# A nanobody against Neocallimastigaceae Defective in cullin neddylation protein

Target sequence: MDFFRSMKNKIPSLREELNDSEIFKKIYRFAFLFGRQETQRSLELDIAIGLWQLLLPNKFKHLELWCDYLQNEYKRAISRDTWNLLLEFVNTVDEKMTNYDADGAWPVLIDNFVEYAKPIINNEN

Starting nanobody, numbered sequentially along the chain: QVQLQESGGGLVQPGGSLRLSCAASGSTISGFILGWYRQPPGKQREWVATIIRTWLKYYADSVKGRFAISRDNAKNTVYLQMNDLKPEDTAVYYCNAFNLLIDSWGQGTQVTVSS

Structure prediction before any mutation:
């Protein structure tokens, strides 16, 4: 319950460093470990959504759709693989997902999100 | 930059209710984690409640079951519904909006619960 308050207290010391993309990637990956309970290998969904809302609002165009999908359709904890590969997805896959390779090494959750999202984003305009 | 202005404070009897509002300007609140804090007389500012998106809500133990945080992104406003008020709830209440770039505070609104 105090997790996001703790994050708020740490952010001022990190702000200048977050402009560097390699440092951002390290902080993003560390956030999984920081948010994960020590007895669990995965990150609780509510915590994951809160962290994504904190870290990605200006980096991931479909952040709201992703979080809504997880809350409404997936409803499970997030693996480290999915956490790390979502940033890779954000950095390498275009906004219309036209270069997404379903045969690539993506977690099943990201594959399923792309299948869910493409009809929705292709009808936007 | 987001500017925050609280309102809705006042004098209320024990057991009463108040609804605080925090209107934001300069930016939309949709990209922020929003919260309420309070500073009782002679004490340090303490956390009261946090809302992430419209549904992830967290409360201090001292207010659980009595206070409810909410937000209306269309009105650019966050709320704190305070029920069953007690003298120990007397404080200046501050709203807060933060993300990785911004940590903004309102000027506060006084809530006094007379015993």
């Amino acid at each position: 319950m105090d997790f996001f308050r703790s994050m708020k207290n740490k952010i001022p010391s990190l702000r200048e460093e977050l402009n560097d993309s390699e440092i951002f990637k390290k902080i993003y990956r560390f956030a999984f470990l920081f948010g994960r309970q020590e007895t669990q290998r995965s990150l609780e969904l509510d915590i994951a959504i809160g962290l994504w809302q904190l870290l990605l609002p200006n980096k991931f165009k479909h952040l709201e759709l992703w979080c809504d999908y997880l809350q409404n359709e997936y409803k499970r904890a997030i693996s480290r693989d999915t956490w790390n590969l979502l940033l890779e997805f954000v950095n390498t896959v275009d906004e219309k997902m036209t270069n997404y390779d379903a045969d690539g090494a993506w977690p099943v959750l990201i594959d399923n999100f792309v299948e869910y999202a493409k009809p929705i984003i292709n009808n936007e305009n | 930059q987001v500017q925050l202005q609280e309102s809705g404070g006042g004098l209320v009897q024990p057991g009463g209710s108040l609804r605080l509002s925090c209107a934001a300007s300069g930016s939309t609140i949709s990209g922020f984690i929003l919260g309420w804090y309070r500073q009782p007389p002679g004490k340090q500012r303490e956390w009261v409640a946090t809302i992430i998106r419209t549904w992830l809500k967290y409360y201090a133990d001292s207010v659980k079951g009595r206070f409810a945080i909410s937000r209306d992104n269309a009105k650019n406003t966050v709320y704190l519904q305070m029920n069953d008020l007690k003298p120990e709830d007397t404080a200046v209440y501050y709203c807060n909006a933060f993300n990785l770039l911004i940590d903004s505070w309102g000027q506060g609104t006084q809530v006094t619960v007379s015993s």

All structures and binding effects described here were computed rather than measured.

## 1. Methionine in place of Ile52

From what the model said, methionine in place of the binder's Ile52 likely diminished binding. Neither the starting nanobody nor this CDR2 variant could be placed reliably on the target, so there were no contacts to explain why. The starting sequence remained the working design.

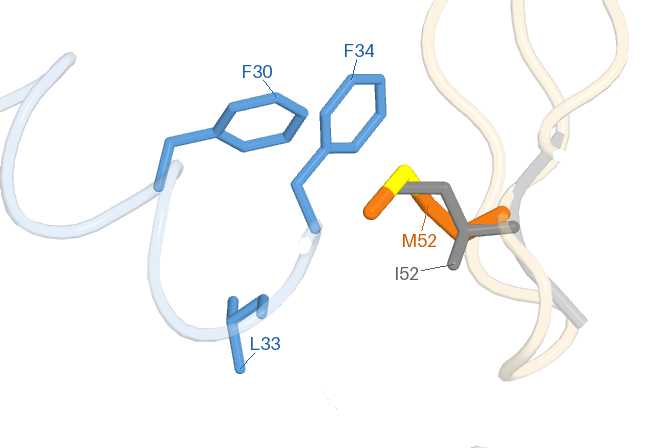
Ile52 (gray, from the old binder laid onto the new pose) and methionine (orange), with target Phe30, Leu33 and Phe34 (blue). The close-ups each come from a single predicted structure, whose polar contacts are dashed; the text goes by what most predictions agree on, which may be fewer bonds.

## 2. Isoleucine in place of Leu100

Isoleucine in place of Leu100, in CDR3, raised the predicted affinity, and this variant became the working design. A credible complex appeared, with Ile100 resting against the target's Leu18, Phe24 and Leu55 and its backbone hydrogen-bonded to Arg15 and the main chain of Leu54. Moving the branch closer to the backbone may have improved the fit to this hydrophobic patch.

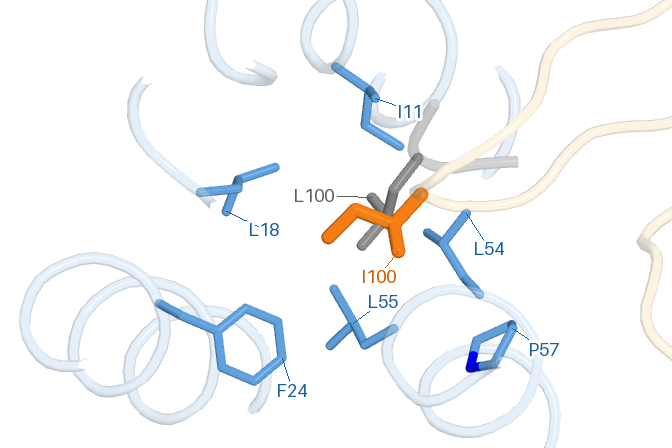
Isoleucine in place of Leu100, with target Leu18, Phe24, Leu54 and Leu55.

## 3. Threonine in place of Asn99

With threonine in place of Asn99, the computed binding outlook was likely negative. The CDR3 asparagine had leaned on target Pro57, whereas the variant had no dependable pose. A β-branched residue may have disturbed the loop beside Ile100. Asn99 stayed.

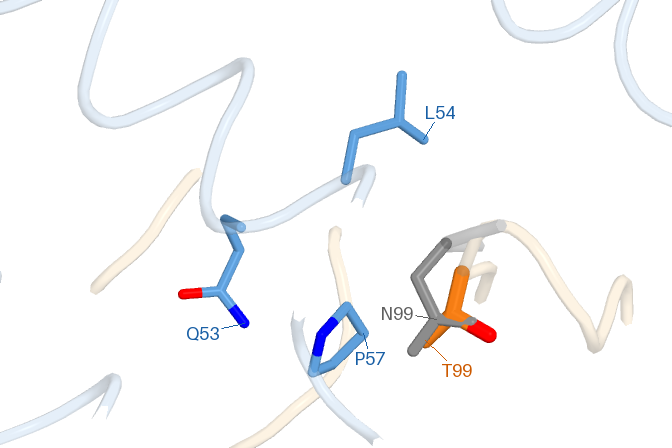
Threonine in place of Asn99, with target Gln53, Leu54 and Pro57.

## 4. Isoleucine in place of Asn96

According to the model, isoleucine in place of Asn96 likely enhanced binding, and the swap was kept. Both residues, at the base of CDR3, only grazed target Lys8, but the binder's Asp103 gained a salt bridge to target Arg15. The benefit was perhaps indirect, through the way the loop was held.

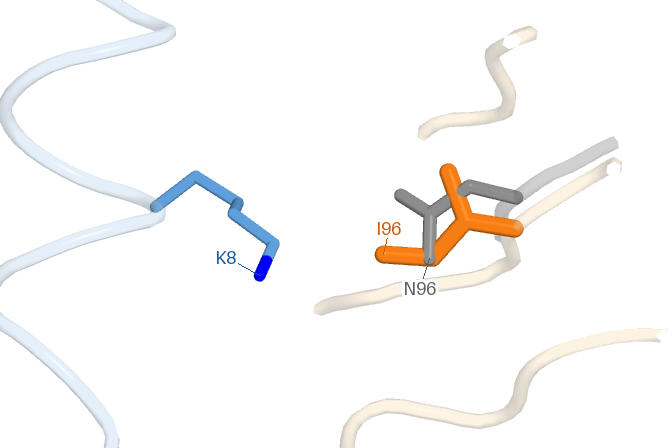
Isoleucine in place of Asn96, with target Lys8.

## 5. Valine in place of Gly31

Valine in place of Gly31 lowered the predicted affinity sharply relative to the working design. The CDR1 glycine had just brushed target Gln53 and Pro57, and with valine the binder's placement became uncertain. Such light contacts hardly explain the loss, though glycine's small size or backbone freedom might. Gly31 was retained.

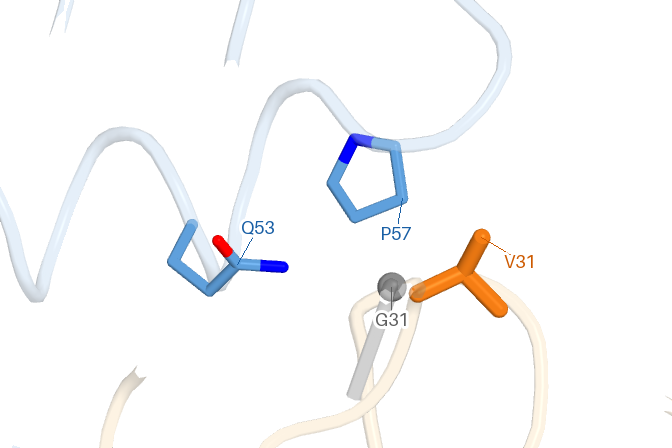
Valine in place of Gly31, with target Gln53 and Pro57.

## 6. Serine in place of Arg53

For serine in place of Arg53, the predicted outlook was strongly negative. This CDR2 arginine had formed salt bridges with target Glu64 and Asp68, hydrogen-bonded to Gln53 and lain against Ile49 and Cys67. Serine has neither the reach nor the charge, which probably explains why no convincing complex remained. The swap was dropped.

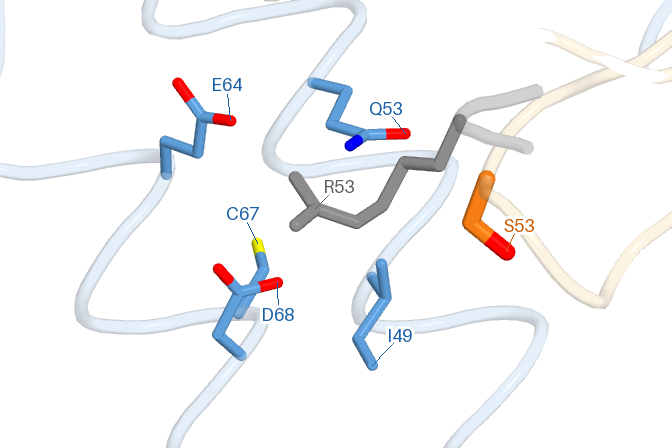
Serine in place of Arg53, with target Ile49, Gln53, Glu64, Cys67 and Asp68.

## 7. Phenylalanine in place of Leu56

The model indicated that phenylalanine in place of Leu56, in CDR2, likely weakened binding. Leucine had touched target Asp46, and the ring reached Ile49 as well, while the binder's Trp55 lost its own contact with Ile49. The ring may have crowded out its neighbor, at a cost that new contacts from binder Ile33, Tyr58 and Trp105 did not repay. Leu56 stayed.

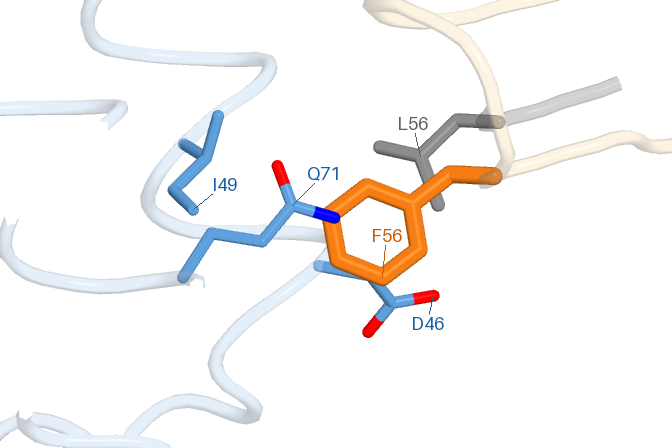
Phenylalanine in place of Leu56, with target Asp46, Ile49 and Gln71.

## 8. Arginine in place of Asn99

Arginine in place of Asn99 greatly lowered the expected affinity and was discarded. Asn99 had touched target Pro57 and made a backbone hydrogen bond to Arg15, but the variant could not be positioned reliably. Since threonine also lost ground, the loop may depend on asparagine's particular shape and polarity.

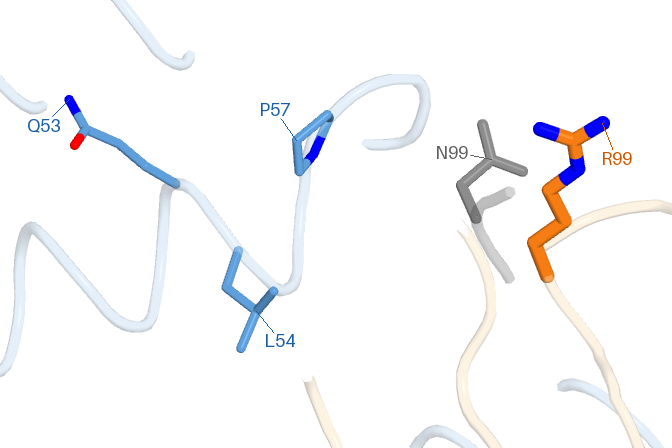
Arginine in place of Asn99, with target Gln53, Leu54 and Pro57.

## 9. Leucine in place of Phe98

With leucine in place of Phe98, the modelled outlook was likely neutral. The CDR3 ring had rested on target Lys8 and Leu54, and leucine, in a shifted pose, also reached Phe4 and Arg5. Gains in CDR1 apparently offset losses elsewhere, including the salt bridge from binder Arg53 to target Asp68. The working design kept Phe98.

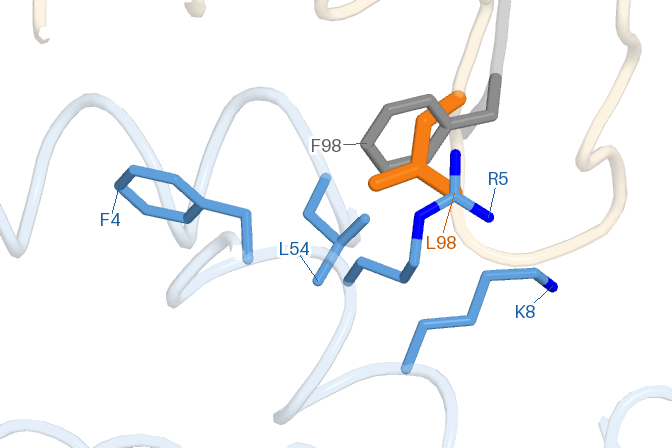
Leucine in place of Phe98, with target Phe4, Arg5, Lys8 and Leu54.

## 10. Arginine in place of Ile100

By the model's account, arginine in place of Ile100 likely diminished binding severely. Isoleucine had nestled among target Ile11, Leu18, Leu54 and Leu55, where a charge would presumably be costly to bury. The variant had no trustworthy pose and was set aside.

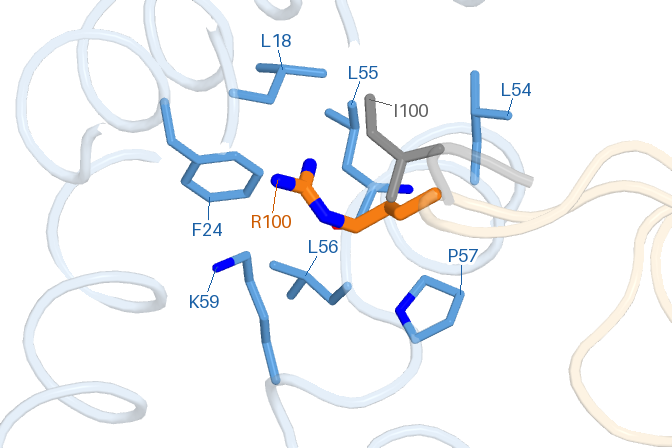
Arginine in place of Ile100, laid onto the earlier pose, with target Leu18, Phe24, Leu55 and Lys59.

## 11. Tyrosine in place of Arg53

Tyrosine in place of Arg53 left the predicted affinity far below that of the working design, and the pose became uncertain. Tyrosine offers bulk and a hydroxyl but cannot form arginine's salt bridges to target Glu64 and Asp68. Together with serine, this suggested a need for a long, positively charged side chain. Arg53 stayed.

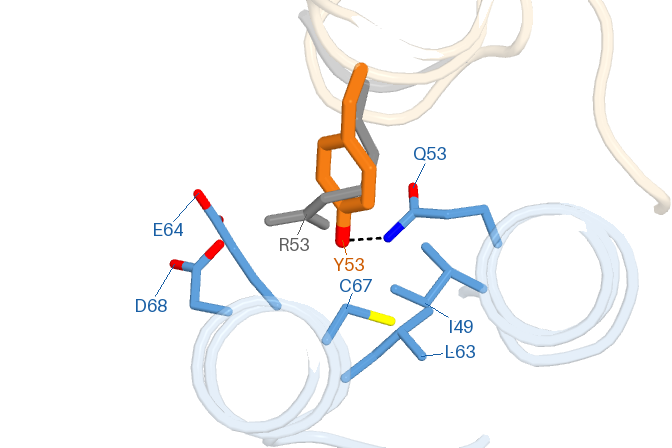
Tyrosine in place of Arg53, with target Ile49, Gln53, Glu64 and Asp68.

## 12. Threonine in place of Ile100

For threonine in place of Ile100, the computed outlook was strongly negative, with no well-defined complex. Threonine keeps the β-branch but is smaller and more polar, so it probably covered the target's leucines less well. The swap was not kept.

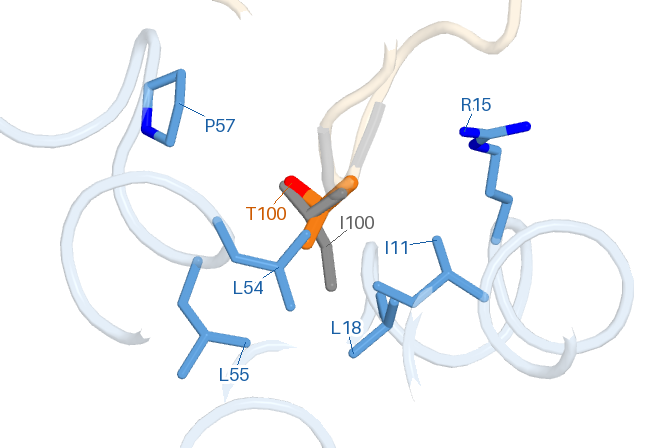
Threonine in place of Ile100, with target Ile11, Leu18, Leu54 and Leu55.

## 13. Leucine in place of Ile100

From what the model said, leucine in place of Ile100, restoring the starting residue, likely weakened binding greatly. The pose was again unresolved, even with Ile96 present. As the two residues are isomers, the target's hydrophobic patch seemed sensitive to shape as well as greasiness. The working design was unchanged.

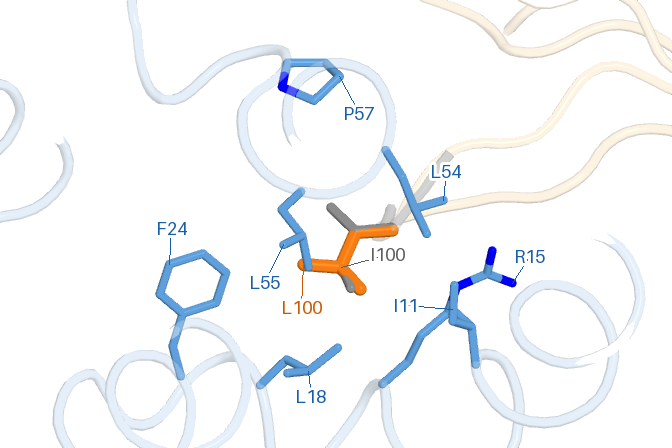
Leucine in place of Ile100, with target Ile11, Leu18, Phe24 and Leu55.

## 14. Histidine in place of Ile96

Histidine in place of Ile96 lowered the predicted affinity steeply and left the binder without a settled position. Isoleucine's glancing contact with target Lys8 could not account for that, which again hinted at a role in supporting CDR3. Ile96 was retained.

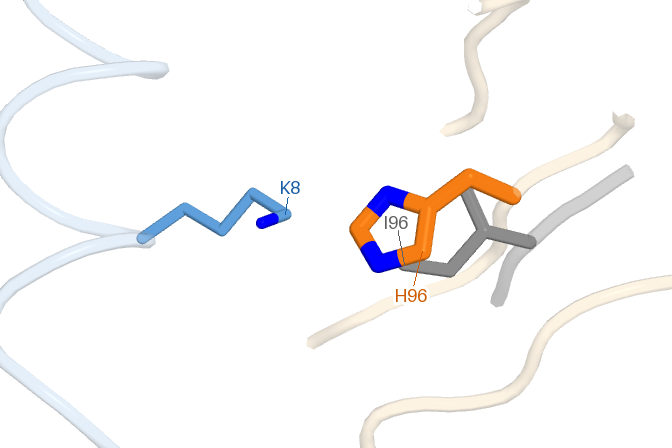
Histidine in place of Ile96, with target Lys8.

## 15. Tyrosine in place of Ile100

With tyrosine in place of Ile100, the predicted outlook was strongly positive, and the variant became the working design. Tyrosine kept the packing against target Leu18, Leu54 and Leu55 and the main-chain hydrogen bond to Leu54, gave up Ile11, and added Phe24 and Lys59. Its other backbone hydrogen bond moved from Arg15 to Lys8. The broad ring probably filled the patch better than leucine, isoleucine or threonine, without arginine's charge.

Elsewhere, binder Ile33 came against target Phe4 and Gln53, and binder Arg53 against target Glu64. The binder's Asn99 and Leu101 lost backbone hydrogen bonds to target Arg15, and its Trp47 left target Arg5, so the effects of one swap spread across the interface.

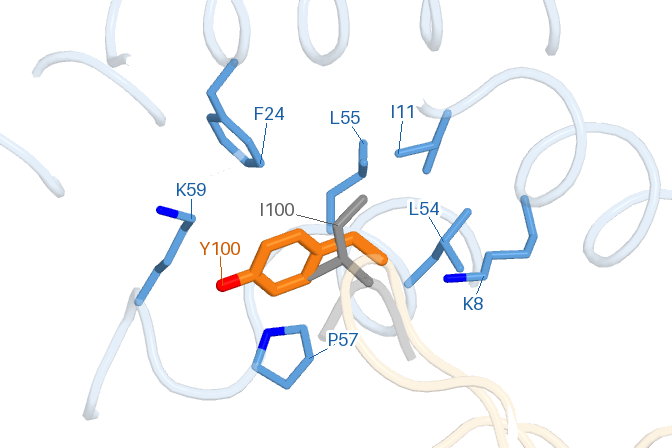
Tyrosine in place of Ile100, with target Lys8, Phe24, Leu54, Leu55 and Lys59.

## 16. Proline in place of Phe32

The model suggested that proline in place of Phe32 likely diminished binding. The CDR1 phenylalanine had only skimmed target Gln53, and proline made no lasting contact. Despite some new packing elsewhere, Gln53 lost its hydrogen bonds with binder Ser30 and Arg53 and its contact with Ile33. Proline's constrained backbone may have reshaped the loop. Phe32 stayed.

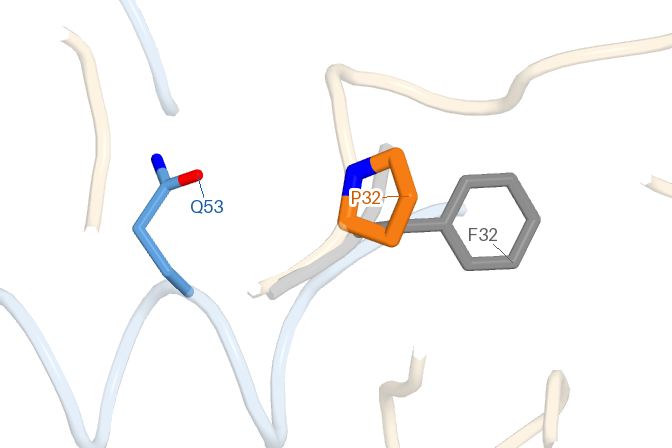
Proline in place of Phe32, with target Gln53.

## What this target wants from a binder

The best design, predicted to bind far better than the start, carried isoleucine in place of Asn96 and tyrosine in place of Leu100.

Final sequence: QVQLQESGGGLVQPGGSLRLSCAASGSTISGFILGWYRQPPGKQREWVATIIRTWLKYYADSVKGRFAISRDNAKNTVYLQMNDLKPEDTAVYYCIAFNYLIDSWGQGTQVTVSS

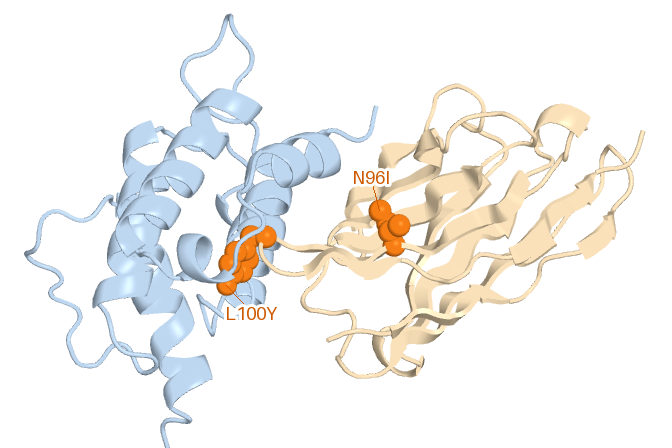
The final complex, with the target pale blue, the binder pale orange, and the Ile96 and Tyr100 side chains as orange spheres.

Above all, the predictions favored tyrosine at binder position 100, covering the target's Leu18, Phe24, Leu54 and Leu55 and reaching Lys59. Isoleucine came second, while leucine, threonine and arginine fared poorly. They also favored arginine at 53, near the target's acidic Glu64 and Asp68, although in the final model it packed against Glu64 and hydrogen-bonded to Gln53 without the earlier salt bridges. Isoleucine was preferred at 96, probably as a support for CDR3.

Hydrophobic binder residues carried much of the rest: Ile33, Ile52, Tyr58 and Phe98 gathered around target Phe4, and Trp55 and Leu56 shared target Ile49. Binder Asp103 added a salt bridge to target Arg5. Leucine was tolerated at 98, but the predictions argued against phenylalanine at 56, threonine or arginine at 99, valine at 31 and proline at 32, even where the original residue scarcely met the target.